# Tuning a minibinder against a Fic family protein

The target is a Fic family protein from Pseudomonadota, possibly a single domain of it, and the binder is a helical protein of 74 residues.

Target sequence: MEWGHFRGEGEETSYTPDVSLGEHGRYTPLATVAGAPELNRVFARGLQALQNEVQQPFEKAAAFFLFGALQQFFFDGNKRTSRFMMNGFLMSAGIDAISVPAAKAHEFNDNMIRFYLDKDATEMMALLINCHPDAEKIQKATPRE

Starting design: MSLREEYESFSESERRQVRKILRLMLRELRARYGPDSPEARRFLGIKRFMVDQVGLTLEEVERLQAEDEAAERQ

The predicted pose of the binder on its target:
């Protein structure tokens, strides 16, 4: 069984990819360094923080998605992989998967840009909750701003 | 489309990324919290996730855990 590599654990050890924010510029994640010491440390600390500080399963899964998107652990596929992981954790917790319809794609992108710029997940969390098949049930269980 | 179907539609690179995350999560949570802690039990769904959505057998998951544990002792 072959396992993937964080940026720096494979052959490429120096290129740091950026995320385009369109007219708002670019978001630069942690630098790529051989062996990926900081990415591995950040992953462990982020996981511990999610376990200790985020109790609601929906919020924990969605926060993990945003964590993966923010840290850019891989050279490519980070949002797609993180979204898949989010839904896997939701289903493992007995919560149906989230599907963001094509009609909401612009809102999703705008909320991701806001998250990258301001580290404010409020709008993205609201979007994910509203796209869930059990939105009313989740809204009652999830604290609001 | 089911999550298993989505996973199967990924490139091999993306599938390896998913497996890396799951393996690392399983190892970190077990090392940090121990196999009998409430945190480890809450993450036992990771093994089910690996089997149901990623297509690893339970035998493969257990073997990978044993390999990780052996490597940590060295």
């Amino acid at each position: 069984m072959e396992w993937g590599h964080f940026r720096g654990e494979g052959e490429e050890t120096s290129y740091t990819p950026d995320v385009s924010l369109g007219e708002h510029g670019r978001y630069t994640p942690l630098a790529t360094v051989a062996g990926a010491p900081e990415l591995n440390r950040v992953f462990a600390r982020g996981l511990q923080a999610l376990q200790n500080e985020v109790q609601q399963p929906f919020e924990k899964a969605a926060a993990f998605f945003l964590f993966g998107a923010l840290q850019q652990f891989f050279f490519d596929g980070n949002k797609r992989t993180s979204r898949f992981m989010m839904n896997g954790f939701l289903m493992s917790a007995g919560i149906d998967a989230i599907s963001v319809p094509a009609a909401k794609a612009h809102e999703f992108n705008d909320n991701m840009i806001r998250f990258y710029l301001d580290k404010d997940a409020t709008e993205m969390m609201a979007l994910l909750i509203n796209c869930h098949p059990d939105a009313e049930k989740i809204q009652k269980a999830t604290p609001r701003e | 489309m089911s999550l298993r179907e989505e996973y199967e539609s990924f490139s091999e690179s993306e599938r390896r990324q998913v497996r890396k995350i799951l393996r690392l999560m399983l190892r970190e949570l077990r090392a940090r919290y121990g196999p009998d802690s409430p945190e480890a039990r809450r993450f036992l769904g990771i093994k089910r996730f690996m089997v149901d959505q990623v297509g690893l057998t339970l035998e493969e998951v257990e073997r990978l855990q044993a390999e990780d544990e052996a490597a940590e002792r060295q």

The binder's second helix lays I21, L24 and M25 against a hydrophobic patch that includes target F43, F64 and F74. Its first and third helices help cover target F84. Among the polar contacts, binder E14 and K20 form salt bridges with target R80 and E9.

All structures here are computed, so every effect on binding is a prediction rather than a measurement. Each variant is compared with its parent, the best design so far.

## I to F at position 21, R to K at position 42

This variant is a better predicted binder and becomes the parent. In helix 2, I21 touches target F64, F74 and M85. The larger phenylalanine keeps these and also reaches target F6, F43, F73 and T81. In helix 3, position 42 gives up a faint contact with target Q51, while binder R48 gains a hydrogen bond to the backbone of target S92. Fuller packing in the aromatic patch is a plausible cause, though neither swap is tested alone.

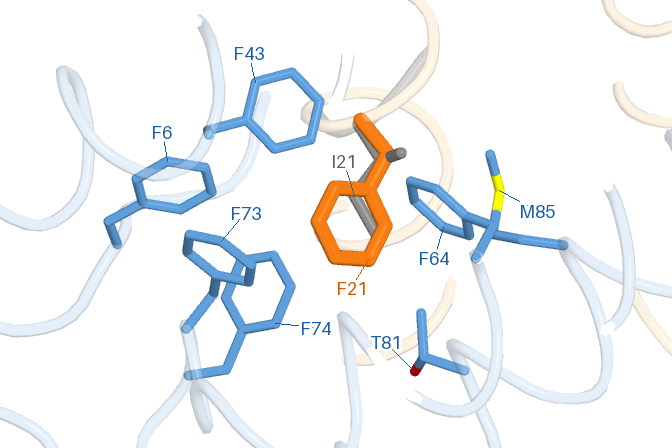
I to F at position 21 among target F43, F64, F73 and F74, with the old side chain gray, the new one orange and target residues blue. Only one of the repeated predictions is pictured each time, with dashes for its possible hydrogen bonds; the text goes by what most predictions agree on, which may be fewer bonds.

## L to D at position 24, R to Q at position 32

The result is a better predicted binder, and both swaps carry forward. D24 stays against target F43 but loses leucine's contact with target F6. Further along helix 2, Q32 trades arginine's hydrogen bond to target Q48 for one to the backbone of target A44. Binder I46 also gains contact with target S92. A charge beside an aromatic ring is no obvious advantage, and the credit cannot be divided.

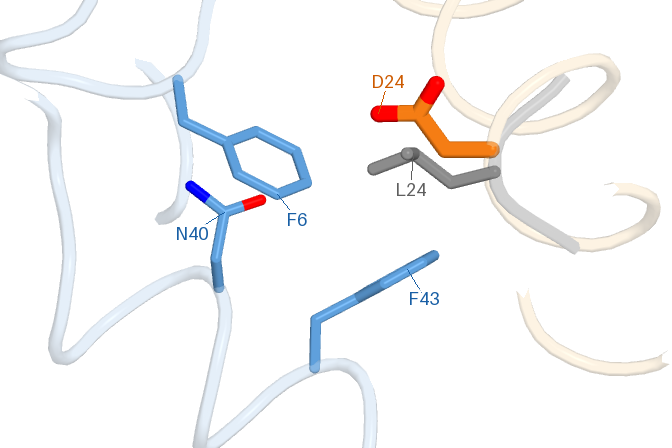
L to D at position 24, near target F6, N40 and F43.

## L to S at position 3, Q to F at position 17

Predicted binding is about the same, so the parent stays. Serine in helix 1 only grazes target F84 and M91, which leucine covers. F17 rests against target G4, F74 and T81 but cannot make glutamine's hydrogen bonds to T81 and the D76 backbone. Either these losses matter little or the ring's packing offsets them.

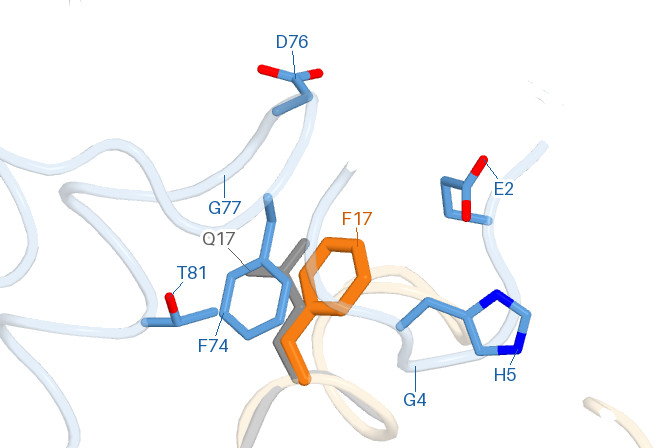
Q to F at position 17, beside target F74, D76 and T81.

## I to N at position 46, M to N at position 50

This pair gives a far poorer predicted binder and is dropped. In the parent, helix 3 sets I46 against target F89 and S92, and M50 across target F84, M85, G88 and F89. N46 hydrogen-bonds to S92 but loses F89, and N50 makes no lasting contact. Short polar side chains probably cannot replace hydrophobic cover on this surface.

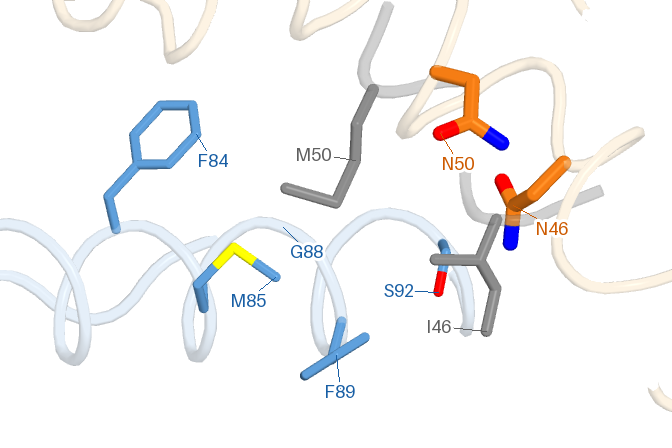
M to N at position 50 and I to N at position 46, facing target F84, M85, F89 and S92.

## M to D at position 25, E to K at position 60

The variant is a poorer predicted binder, and the parent is kept. M25 reaches target F43, L47, F64 and F89, whereas aspartate retains only L47. Position 60, in helix 4, merely loses a glancing contact with target M1. The likelier cause is therefore a short, charged side chain in a hydrophobic pocket.

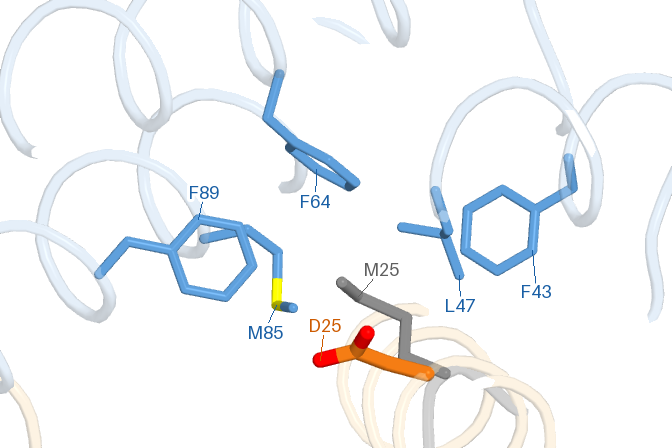
M to D at position 25, among target F43, L47, F64 and F89.

## K to Y at position 20, F to I at position 49

These swaps leave predicted binding essentially unchanged and are not kept. Y20 lies against target H5 and F74, giving up lysine's salt bridge with target E9. I49 keeps target S92 but loses M91. A new hydrogen bond from binder S9 to target R80 may compensate, or the lost contacts may be dispensable.

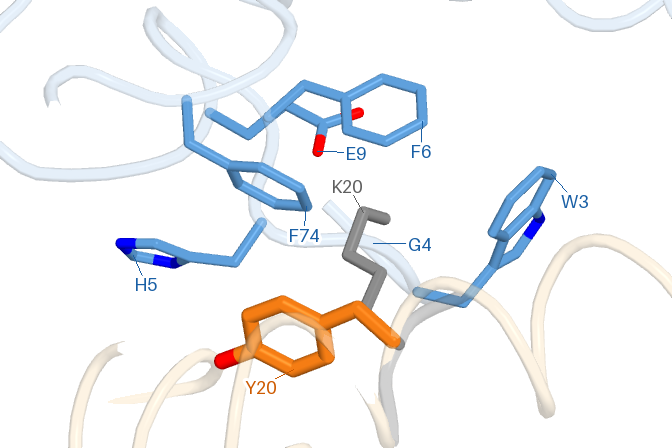
K to Y at position 20, near target H5, F6, E9 and F74.

## Q to L at position 32, Q to K at position 53

Here the design is a much poorer predicted binder, so both swaps are discarded. L32 still touches target Q48 but cannot hydrogen-bond to the A44 backbone. In helix 3, K53 leans more fully on target M91 than glutamine does. Elsewhere, binder I46 loses target S92 and binder M50 loses target M85. Disturbed helix 3 packing may contribute, but the contacts do not clearly explain so large a drop.

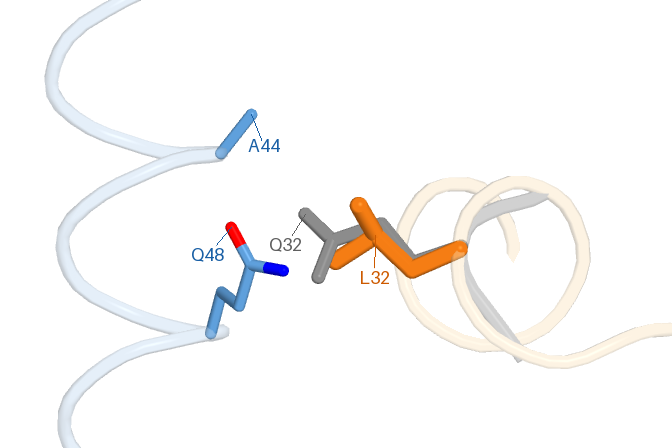
Q to L at position 32, beside target A44 and Q48.

## E to K at position 14, R to K at position 19

A poorer predicted binder results, and the parent stands. K14 replaces the salt bridge to target R80 with a nearby like charge. K19 keeps target W3 but loses arginine's contact with target M1 and its hydrogen bond to the E2 backbone. Repulsion, the lost hold on the target's N-terminus, or both could be responsible.

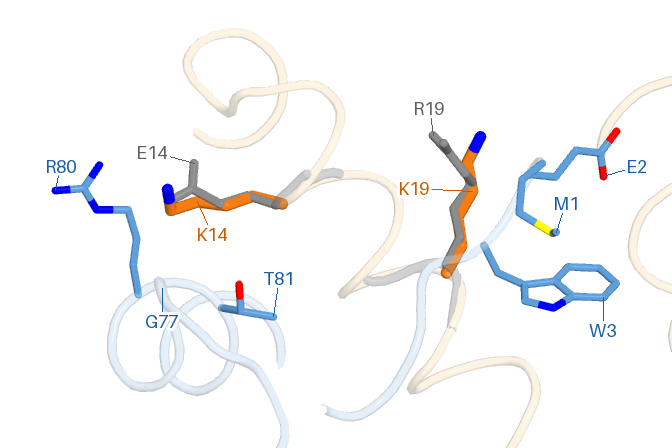
E to K at position 14 and R to K at position 19, with target W3, R80 and T81.

## V to I at position 54

This single swap makes a better predicted binder, which becomes the parent. Both side chains touch target F84 from helix 3, and no new partner appears. Isoleucine's extra carbon probably fills the space beside the ring more snugly.

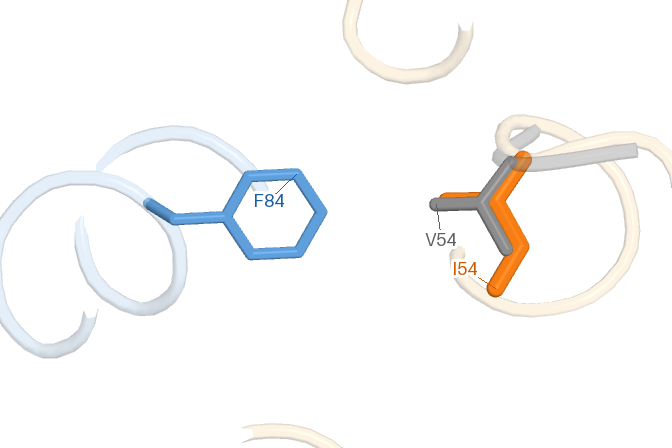
V to I at position 54, against target F84.

## F to L at position 21, Q to R at position 32

The variant is a comparable predicted binder and does not replace the parent. L21 holds target F43, F74 and M85 but loses F64 and F73. R32 hydrogen-bonds to target Q48 instead of the A44 backbone, and binder E6 gains a salt bridge with target R83. Barring compensation, neither F21 nor Q32 seems indispensable, although both arrived in improved variants.

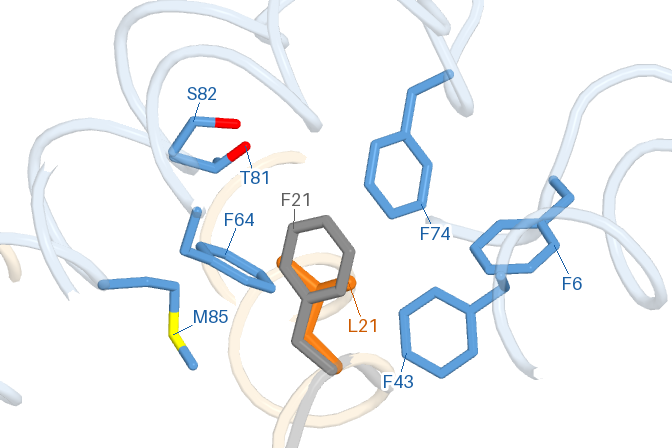
F to L at position 21, among target F43, F64, F74 and M85.

## E to V at position 14

Predicted binding hardly moves, and E14 is retained. Valine only brushes target G77, R80 and T81, so the salt bridge to R80 can go at little cost. The earlier decline with K14 thus more likely reflects repulsion or the accompanying swap at position 19.

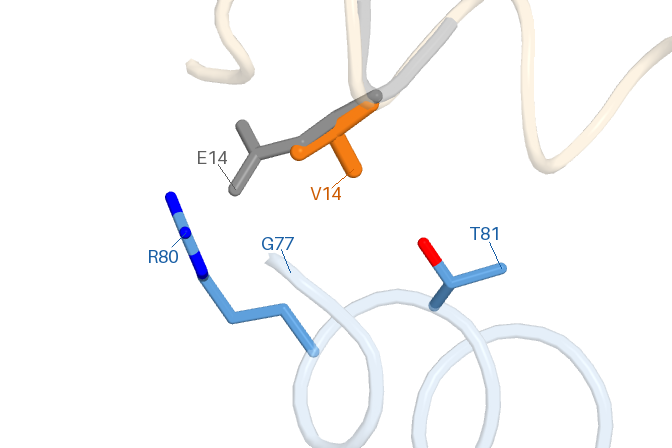
E to V at position 14, near target G77, R80 and T81.

## F to Y at position 49, E to F at position 72

This is neither a better nor a poorer predicted binder, so the parent remains. Y49 keeps phenylalanine's contacts with target M91 and S92. In helix 4, F72 touches target H5 as glutamate does, while removing a negative charge near target E9. That repulsion appears to be minor.

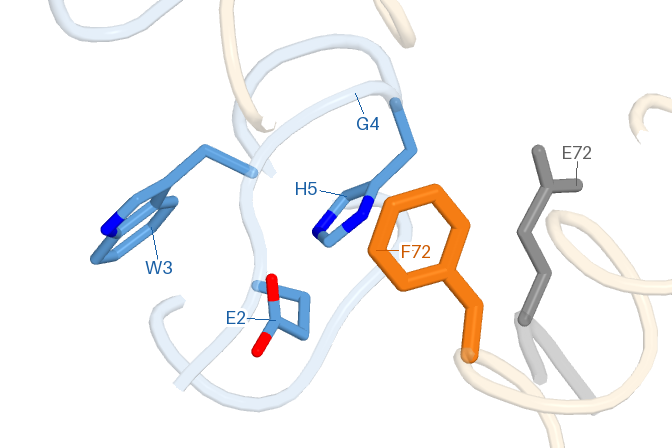
E to F at position 72, beside target residues E2 to H5.

## E to Q at position 6, Y to E at position 33

Together these make a far poorer predicted binder, and neither is kept. Q6 preserves the contact with target F84. At the end of helix 2, Y33 rests on target Q51 and hydrogen-bonds to target N52, whereas glutamate scarcely reaches Q51. The binder shifts on the target, and its F43 loses target F89. This suggests that tyrosine anchors that end, though the swap at position 6 may contribute.

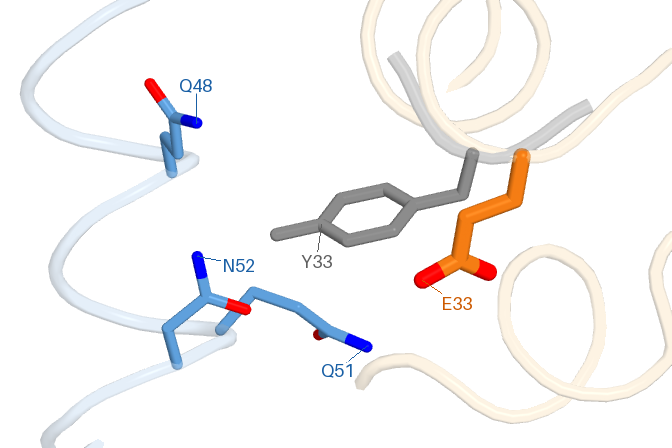
Y to E at position 33, near target Q48, Q51 and N52.

## R to I at position 16, Q to V at position 32

The outcome is a similar predicted binder, leaving the parent in place. I16 loses arginine's contact with target G4. V32 touches target Q48 without bonding to the A44 backbone, while binder E28 gains a hydrogen bond to Q48. Since both valine and leucine lack the backbone bond, its loss alone is unlikely to explain the earlier drop with L32 and K53.

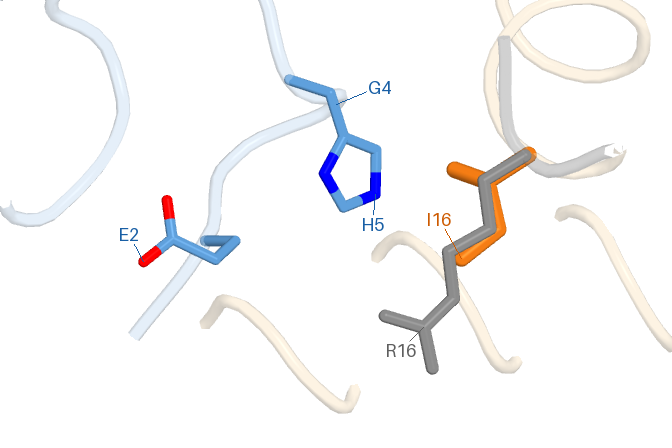
R to I at position 16, near target E2, G4 and H5.

## F to Y at position 21

Predicted binding stays level, and F21 is kept. Tyrosine holds target F43, F64, F74 and M85 but loses F73. The pocket seems to accommodate the hydroxyl without rewarding it.

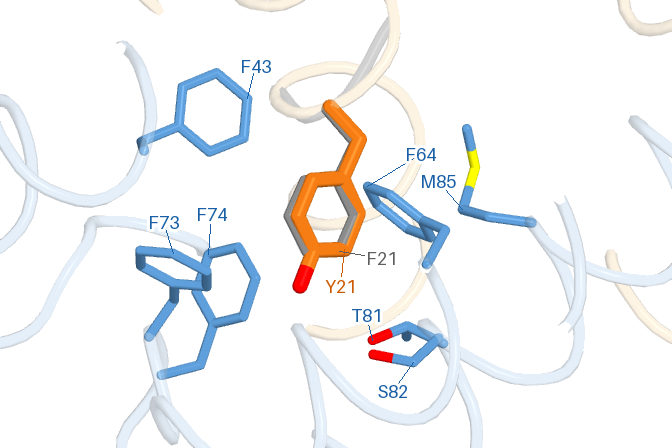
F to Y at position 21, among target F43, F64, F73 and F74.

## F to M at position 10, K to R at position 20

This variant is about as good a predicted binder as the parent and is not adopted. From the loop after helix 1, M10 touches target R80 and F84 just as phenylalanine does. R20 keeps the salt bridge with target E9 and trades contact with target H5 for a hydrogen bond to the G4 backbone. Both swaps largely preserve the existing chemistry, which may explain the tie.

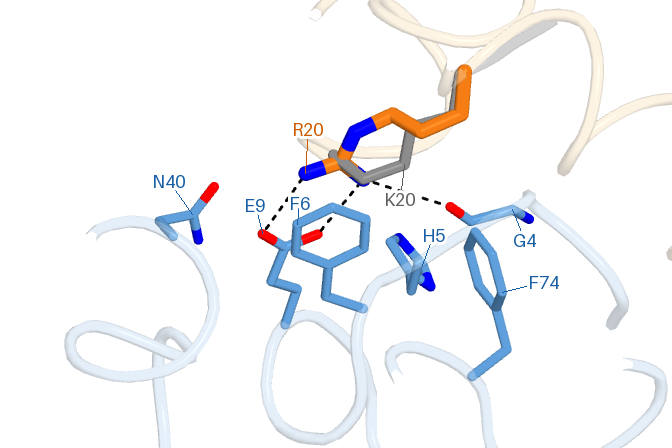
K to R at position 20, near target G4, F6, E9 and F74.

## The final design

The best design comes from V to I at position 54 and also carries F21, D24, Q32 and K42. It is a far better predicted binder than the start, and its interface is modeled with confidence.

Final sequence: MSLREEYESFSESERRQVRKFLRDMLRELRAQYGPDSPEARKFLGIKRFMVDQIGLTLEEVERLQAEDEAAERQ

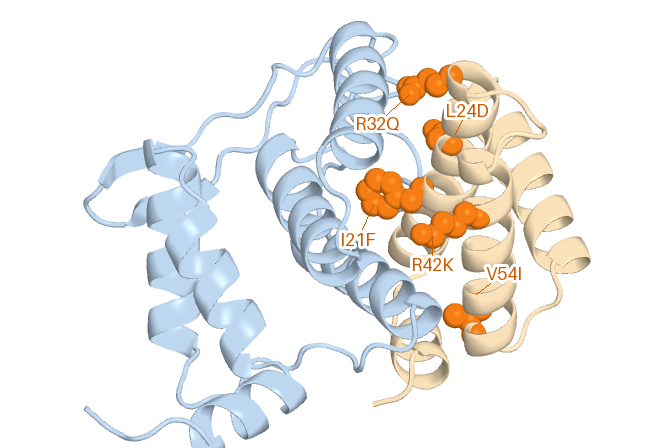
The final complex, with the target pale blue, the binder pale orange and side chains that differ from the start as orange spheres.

## What this target wants

The predictions favor hydrophobic cover over the target's aromatic surface. Binder positions 21 and 25 fill the patch around target F43, F64 and F74, with phenylalanine, tyrosine or leucine at 21 and methionine at 25. Binder I46, M50 and I54 cover the stretch from target F84 to S92, and isoleucine over valine at 54 is the only gain traced to one swap. Y33 appears to secure the edge at target Q51 and N52.

The salt bridges from binder positions 14 and 20 look optional, and position 32 accepts glutamine, arginine or valine in the combinations tried. The warnings all come from paired swaps: the predictions disfavor short polar or charged side chains at 25, 46 and 50, glutamate at 33, L32 together with K53, and K14 facing target R80 together with K19.